User: Here is the target, a SufE family protein from an unclassified Hoeflea: MSKLQTIIDDFEYLDDWEDRYRYLIEIGKALPEMPKSEQIDENKVKGCASQVWLVAETKPGDPGDPVMIYRGDSDAHIVRGLVAIVLAATSGEKASAVENLDETALMSRLGLGEHLSTQRANGLRSMVMRIKAHAAAARAAA

And here is the starting nanobody: DVQLQASGGGSVQAGGSLRLSCVASQNLADDTLLGWYRQVPGSQRERVALIDDDVTKYAGSVEGRFTISRDNAKNSIYLQMNNLKPEDSAVYYCRALLLHEYWGQGTQVTVSS

Computed backbone of the complex, before any changes:
Amino acid sequence: MSKLQTIIDDFEYLDDWEDRYRYLIEIGKALPEMPKSEQIDENKVKGCASQVWLVAETKPGDPGDPVMIYRGDSDAHIVRGLVAIVLAATSGEKASAVENLDETALMSRLGLGEHLSTQRANGLRSMVMRIKAHAAAARAAA
Amino acid sequence: DVQLQASGGGSVQAGGSLRLSCVASQNLADDTLLGWYRQVPGSQRERVALIDDDVTKYAGSVEGRFTISRDNAKNSIYLQMNNLKPEDSAVYYCRALLLHEYWGQGTQVTVSS
């Protein structure tokens, strides 16, 4: 079972908003800290109320379709949980699959629209847009 | 360490209104889950209202009558209680949850017929 599917299953099992909130904090705690040298404006995601950093790397994959590897961090506890979800959905995937990610469907499956503030929902969309841009650039360079 | 100070309780006749306040000893992060709970002696504490930024949730028994709100500049959360009923009589506790869980000391609400 993929890491993303495990997160989806856990959210669907957790009916209570407080339990989902605690779960977000817990998966955020497991997110590896990004070195301070990478917490720079170049890596910063715009459109997030808290600070969010993303870095992208590629690994060899199909011709013209490299595998994307992402790392991310944030200075807010709930947002680290959201970063962990986005990375679970995108890191290790082909660039073409990343570009086609339906973030609205993902948020709907997780029930996040009912539990996320407007600012956090917009921040998540901004993170996904940045990730898709990295994937598109990786494909163009391939 | 966060300390929460609850106030605003009192006695009121049914149909009346009260506003509860809860002041935190230090700034509350925007991602703190805040709430009000209540307890009648001999019963378990029950959740009344939760707020996380612009998202609110209420117990069915108070929906439409109670409103939770937050004022970050004052490190405070509020519970506006309208159309009070005798069944709303309880000690009301505020709660802050992030990495740790903090509770206020409680404020008594008594609604008479």

How does it sit on the target?

Advisor: Every statement about binding here rests on a computed assessment of a modelled structure, not on measurement. Numbering runs sequentially along each chain, without an antibody scheme.

The nanobody covers a mostly helical face. CDR1 meets target W17, Y21, H77 and I78, while CDR2 reaches W17, S117, T118 and R120. CDR3 lies against target E18, R22 and H77. In the binder's framework, Y37 hydrogen-bonds to target E18, and R47 forms salt bridges with target D16 and E18.

User: What happens with the swaps L33P and R95F?

Advisor: Binder L33 rests against target W17 and Y21, its backbone hydrogen-bonding to Y21. Binder R95 pairs with target E18, close to the like-charged R22. The variant is predicted to bind worse and has no reliable pose. Proline lacks a backbone NH and phenylalanine cannot form a salt bridge, so either could be responsible.

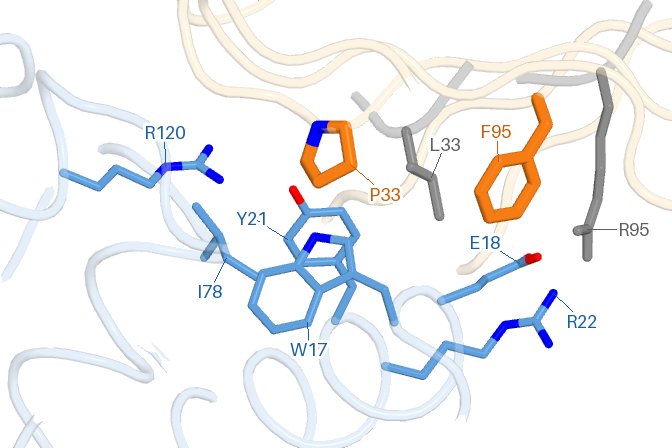
L33P and R95F near target W17, E18, Y21 and R22, with old side chains gray, new ones orange and target residues blue. These views use one predicted model apiece and draw its polar contacts as dashes; only those that persist from model to model count as bonds in the text.

User: And D54T with K57L?

Advisor: Binder D54 touches target S117 and hydrogen-bonds to T118, while binder K57 lies on target W17. This pair underperforms in silico. Its placement is uncertain, so lost polar contacts are only a possible cause.

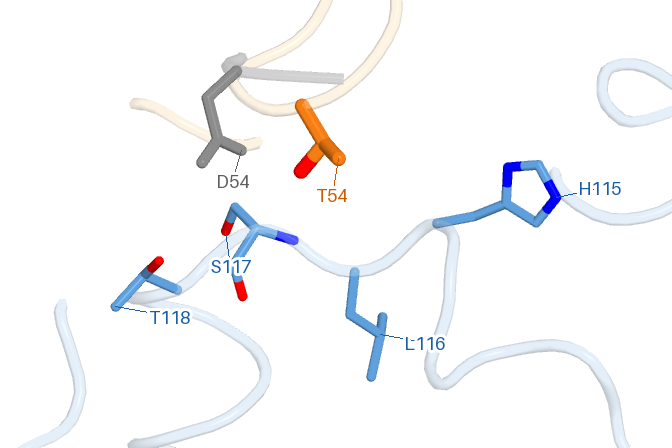
D54T beside target H115, L116, S117 and T118.

User: How about L33I and E101R?

Advisor: Binder L33 sits on target W17 and Y21, and binder E101 forms a salt bridge with target R22, near the acidic E18. Predicted binding is worse, so the starting design remains the parent sequence. No dependable pose emerges, but arginine may turn the attraction to target R22 into repulsion.

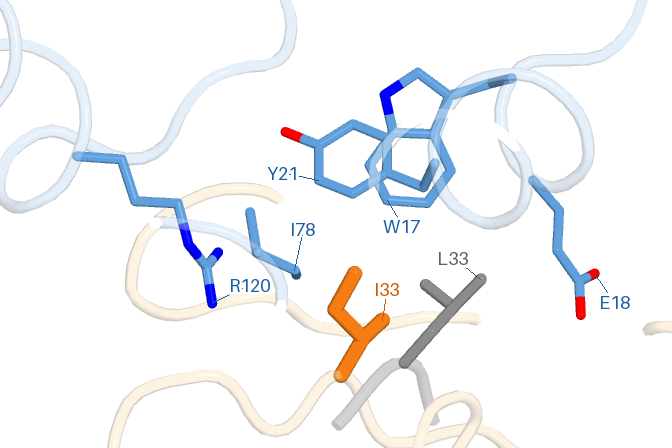
L33I beside target W17, E18 and Y21.

User: What do D31Q and R95K do?

Advisor: Binder D31 hydrogen-bonds to target Y21 and the backbone of H77 and I78, while binder R95 pairs with target E18. The variant is predicted to bind far better and becomes the parent sequence. Binder Q31 now leans on target A76 without those hydrogen bonds, and K95 keeps the salt bridge. Binder L33 loses its bond to target Y21, and L98 leaves target H77. These contacts do not explain the gain, and neither swap can be credited alone.

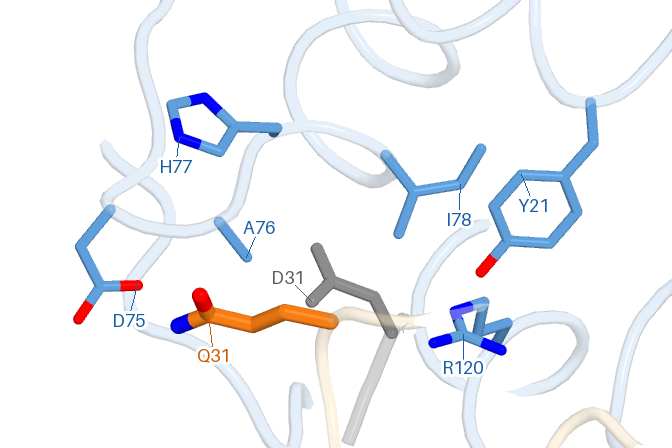
D31Q near target Y21, A76, H77 and I78.

User: From there, what about L33W and D52Q?

Advisor: Binder L33 nestles against target W17, E18 and Y21. Binder D52 touches target W17 and Y21 and pairs with R120. The variant underperforms badly in silico and cannot be placed with confidence. Tryptophan may be too bulky for the space that leucine fills.

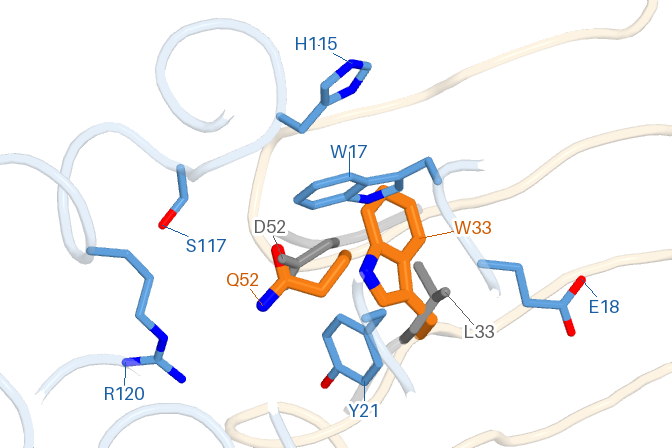
L33W and D52Q near target W17, E18, Y21 and R120.

User: And L50T with D52Q?

Advisor: Binder L50 lies against target W17, as does binder D52, with its salt bridge to target R120. This pair outperforms the parent sequence by a wide margin in silico, and both swaps carry forward. Binder T50 only grazes target E18, and Q52 rests on target Y21. Binder Q31 gains hydrogen bonds to target Y21 and the backbone of H77 and I78. Meanwhile, binder L33 leaves target W17, and binder D30 and D53 lose hydrogen bonds to target R120 and S117, respectively.

Easing away from target W17 may let CDR1 seat better. Since D52Q appears in both trials, its partner swap makes the difference between them.

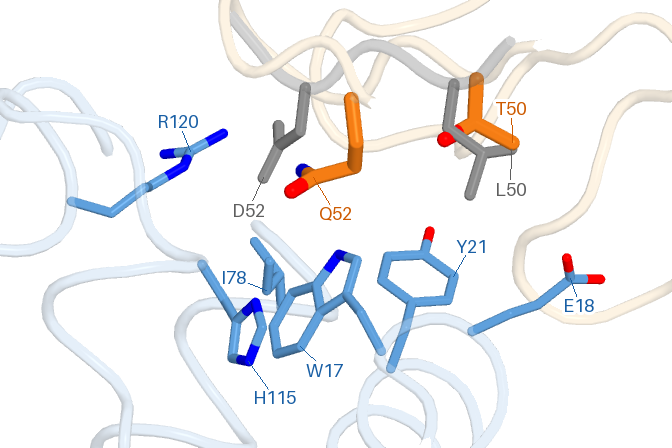
L50T and D52Q near target W17, E18, Y21 and R120.

User: What comes of D53F and E101D?

Advisor: Binder D53 forms a salt bridge with target R120, as binder E101 does with target R22. The variant is predicted to bind far worse, with no settled pose. Phenylalanine removes a charge, and the shorter aspartate may struggle to reach its partner.

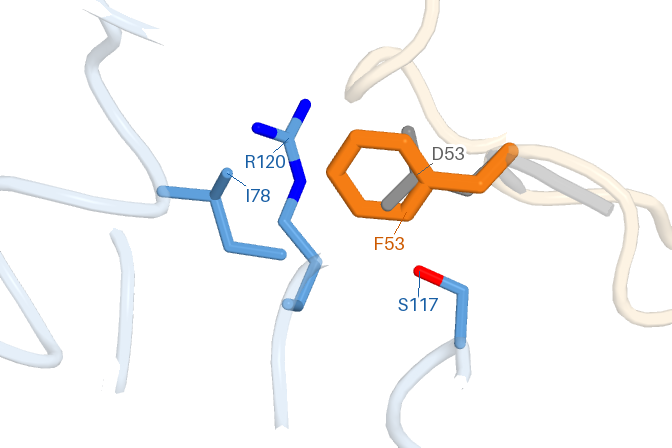
D53F laid onto the earlier design's pose, near target I78, S117 and R120.

User: How do K57G and L98M fare?

Advisor: Binder K57 touches target W17 and hydrogen-bonds to H115, while binder L98 sits against target I25 and H77. In silico, the pair underperforms heavily. Binder G57 makes no lasting contact, and M98 just brushes target I25. Binder Q31 trades its hold on target A76 through I78 for a hydrogen bond to R120, and binder D53 gains one to target S117. Weakening these supports may let the nanobody shift.

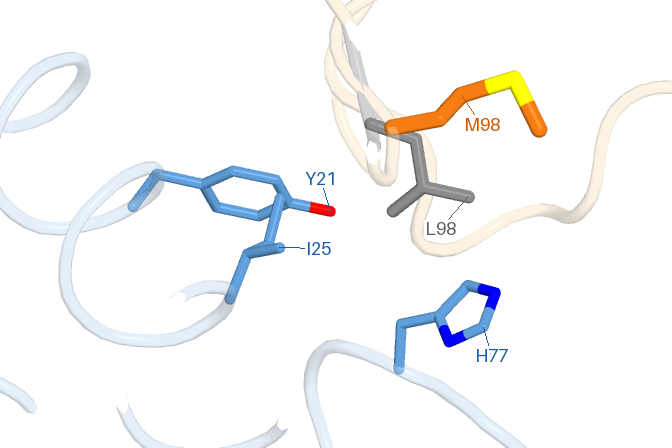
L98M beside target Y21, I25 and H77.

User: What about Q31H with Q52I?

Advisor: Binder Q31 bonds to the backbone of target H77 and I78, and binder Q52 rests on target Y21. Predicted binding is much worse. Binder H31 instead hydrogen-bonds to target S50 and touches I78 and R120, while binder I52 still meets target Y21. Binder L97 loses contacts with target E18 and Y21, and D53 stops packing against target R120. Histidine may be the wrong shape to keep the bonds to the target's backbone.

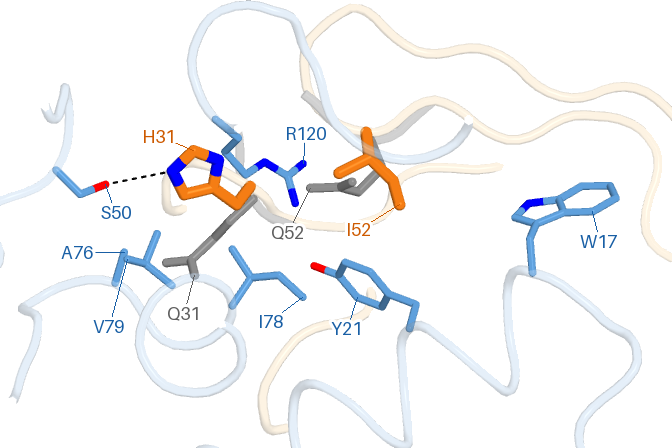
Q31H and Q52I near target Y21, S50, I78 and R120.

User: And D53N with L98N?

Advisor: Binder D53 pairs with target R120, and binder L98 covers target I25 and H77. This variant is predicted to bind far worse, and its pose is unresolved. Asparagine removes a charge at one site and a hydrophobic surface at the other, and either could matter.

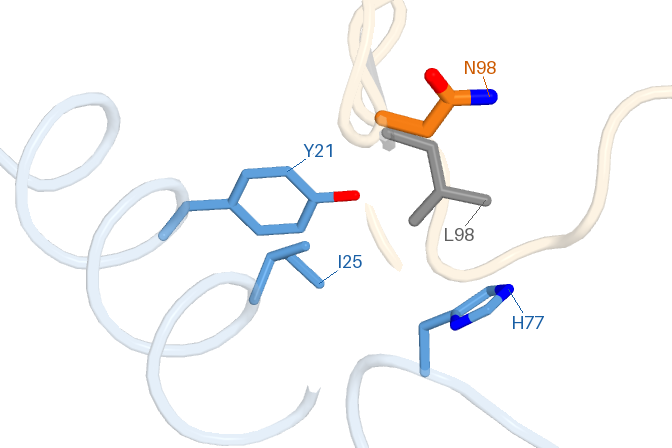
L98N laid onto the earlier design's pose, beside target Y21, I25 and H77.

User: What happens with L99F and E101L?

Advisor: Binder L99 leans on target K29 and H77, while binder E101 pairs with target R22. The swaps underperform sharply in silico, leaving no trustworthy pose. Losing the salt bridge is a plausible cause, though the larger ring could also crowd the target.

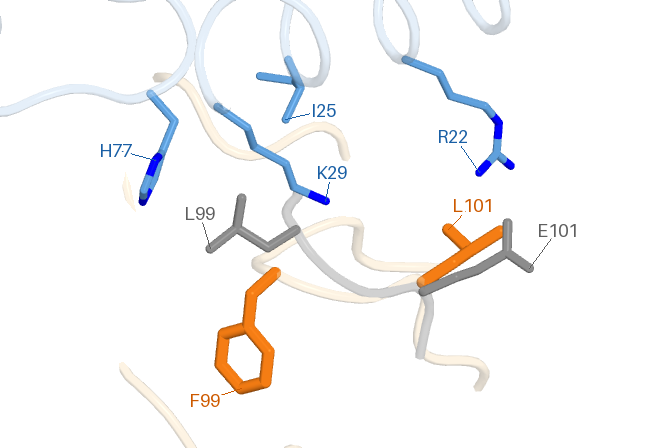
L99F and E101L laid onto the earlier design's pose, near target R22, I25, K29 and H77.

User: How about L33A and D53T?

Advisor: Binder L33 contacts target E18 and Y21, and binder D53 contacts target S117 and R120. Much worse binding is predicted. The placement is unclear, but alanine could leave a gap, and threonine has no charge to offer the arginine.

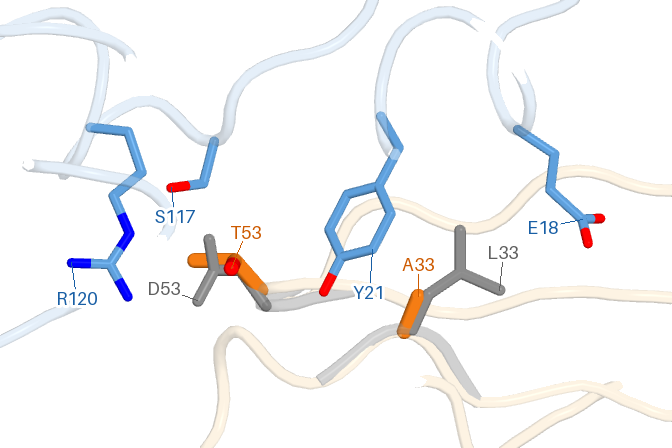
L33A and D53T laid onto the earlier design's pose, near target E18, Y21, S117 and R120.

User: And L33I with L98Y?

Advisor: Binder L33 fits against target E18 and Y21, and binder L98 against target I25 and H77. The variant underperforms greatly in silico, with no reliable pose. Both new side chains offer hydrophobic surface, which suggests that shape matters at one or both sites.

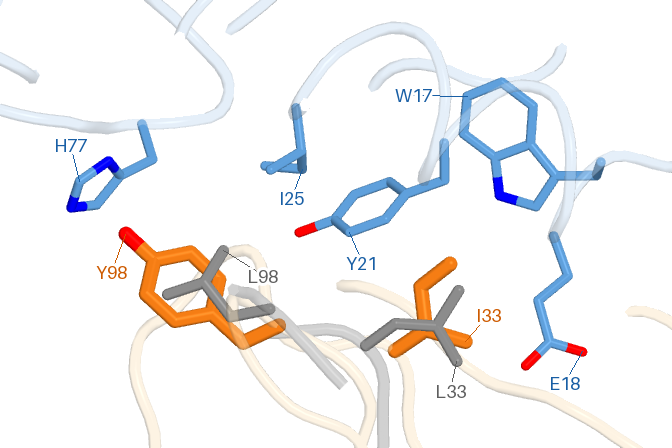
L33I and L98Y near target E18, Y21, I25 and H77.

User: What do A29P and Q31E do?

Advisor: Binder A29 has no stable contact with the target. Binder Q31 lies along target A76, H77 and I78, bonding to the backbone of the latter two. The variant is predicted to bind better and becomes the parent sequence. Binder E31 keeps the same contacts and P29 adds none, so the reason is not evident. A carboxylate may accept backbone hydrogen bonds more strongly, or proline may stiffen CDR1.

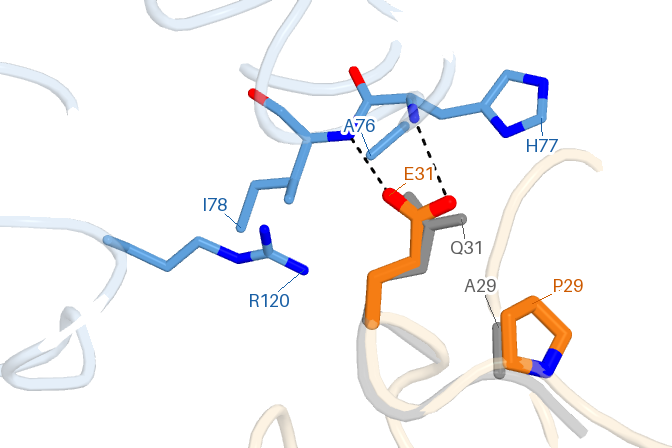
A29P and Q31E with target A76, H77, I78 and R120.

User: How do E31D and L98I fare?

Advisor: Binder E31 spans target A76 through I78, and binder L98 touches target I25 and H77. These swaps are predicted to bind far worse. Binder D31 keeps the hydrogen bonds but no longer packs against target H77, while binder I98 only skims target Y21 and I25. A shorter acid and an earlier branch point may each loosen the fit.

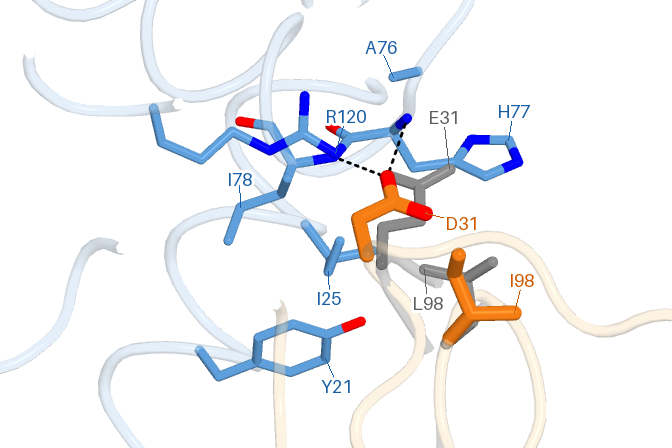
E31D and L98I near target Y21, I25, A76, H77 and I78.

User: What about D53E and L98W?

Advisor: Binder D53 pairs with target R120, and binder L98 bridges target I25 and H77. The variant underperforms in silico. Binder E53 keeps the salt bridge and adds a hydrogen bond to target S117. However, binder W98 meets only target H77, and L99 loses target K29, so poorer CDR3 packing may outweigh the added bond.

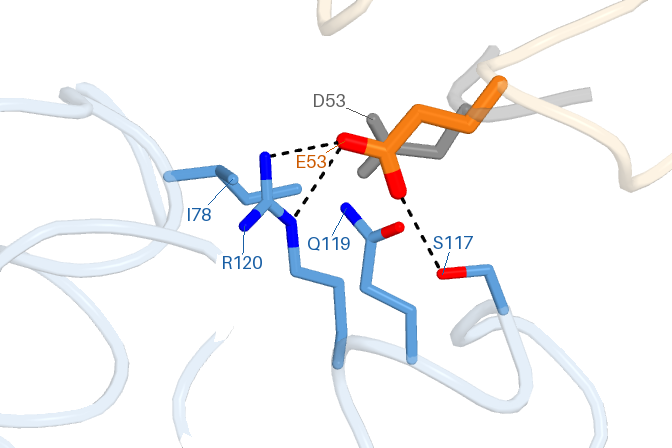
D53E near target S117, Q119 and R120.

User: And V55S with L98F?

Advisor: Binder V55 rests on target S117, and binder L98 on target I25 and H77. Predicted binding is far worse. Binder S55 scarcely reaches target H115, and F98 keeps only target H77. Binder L99 loses target K29, L33 loses its bond to target Y21, and D53 gains contact with target S117 while packing less on R120. An aromatic ring again seems to unsettle CDR3, though losing valine may contribute.

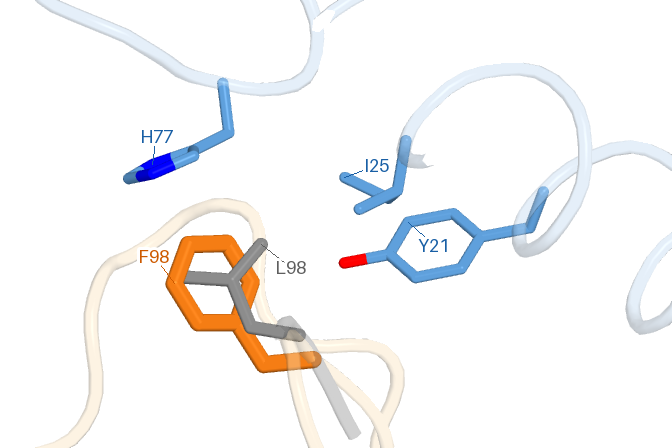
L98F beside target Y21, I25 and H77.

User: What comes of Q52L and L98N?

Advisor: Binder Q52 touches target Y21, and binder L98 touches target I25 and H77. The pair underperforms by a wide margin in silico. Binder L52 contacts both target W17 and Y21, but binder N98 makes only glancing contacts. Binder E31 loses its packing on target H77 and its bond to I78, and binder L33 loses its bond to target Y21. Binder D53 and V55 gain contacts with target S117 and H115, respectively, suggesting a tilt toward CDR2 at the expense of the other loops.

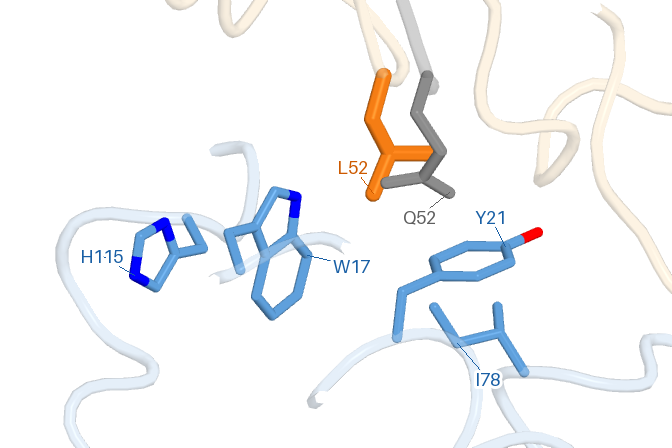
Q52L near target W17, Y21, I78 and H115.

User: Which design is best overall?

Advisor: The one carrying A29P, D31E, L50T, D52Q and R95K, which has a confidently modelled interface and is predicted to bind far better than the start: DVQLQASGGGSVQAGGSLRLSCVASQNLPDETLLGWYRQVPGSQRERVATIQDDVTKYAGSVEGRFTISRDNAKNSIYLQMNNLKPEDSAVYYCKALLLHEYWGQGTQVTVSS

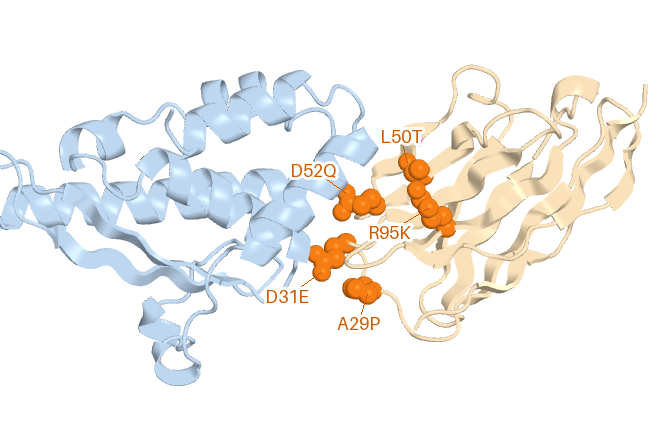
The whole final complex, with the target pale blue, the binder pale orange and side chains that differ from the start as orange spheres.

User: What does this target want from a binder?

Advisor: The swaps all come in pairs, so preferences at single positions are inferences. The predictions favor a long hydrogen-bond acceptor, such as glutamate, at binder position 31 to meet the backbone of target H77 and I78. They also favor keeping the binder's leucines: L33 and L97 around target Y21, L98 on target I25 and H77, and L99 on target K29 and H77. In CDR2, they favor T50 together with Q52, while retaining V55 and K57.

Matching charges surround this core. Binder R47 and K95, helped by Y37, face the target's acidic patch at D16 and E18, while binder D53 and E101 pair with target R120 and R22, respectively.

The predictions weigh against removing those two acids, placing histidine or aspartate at binder position 31, making position 52 hydrophobic, or replacing L33 or L98, even with a close relative such as isoleucine.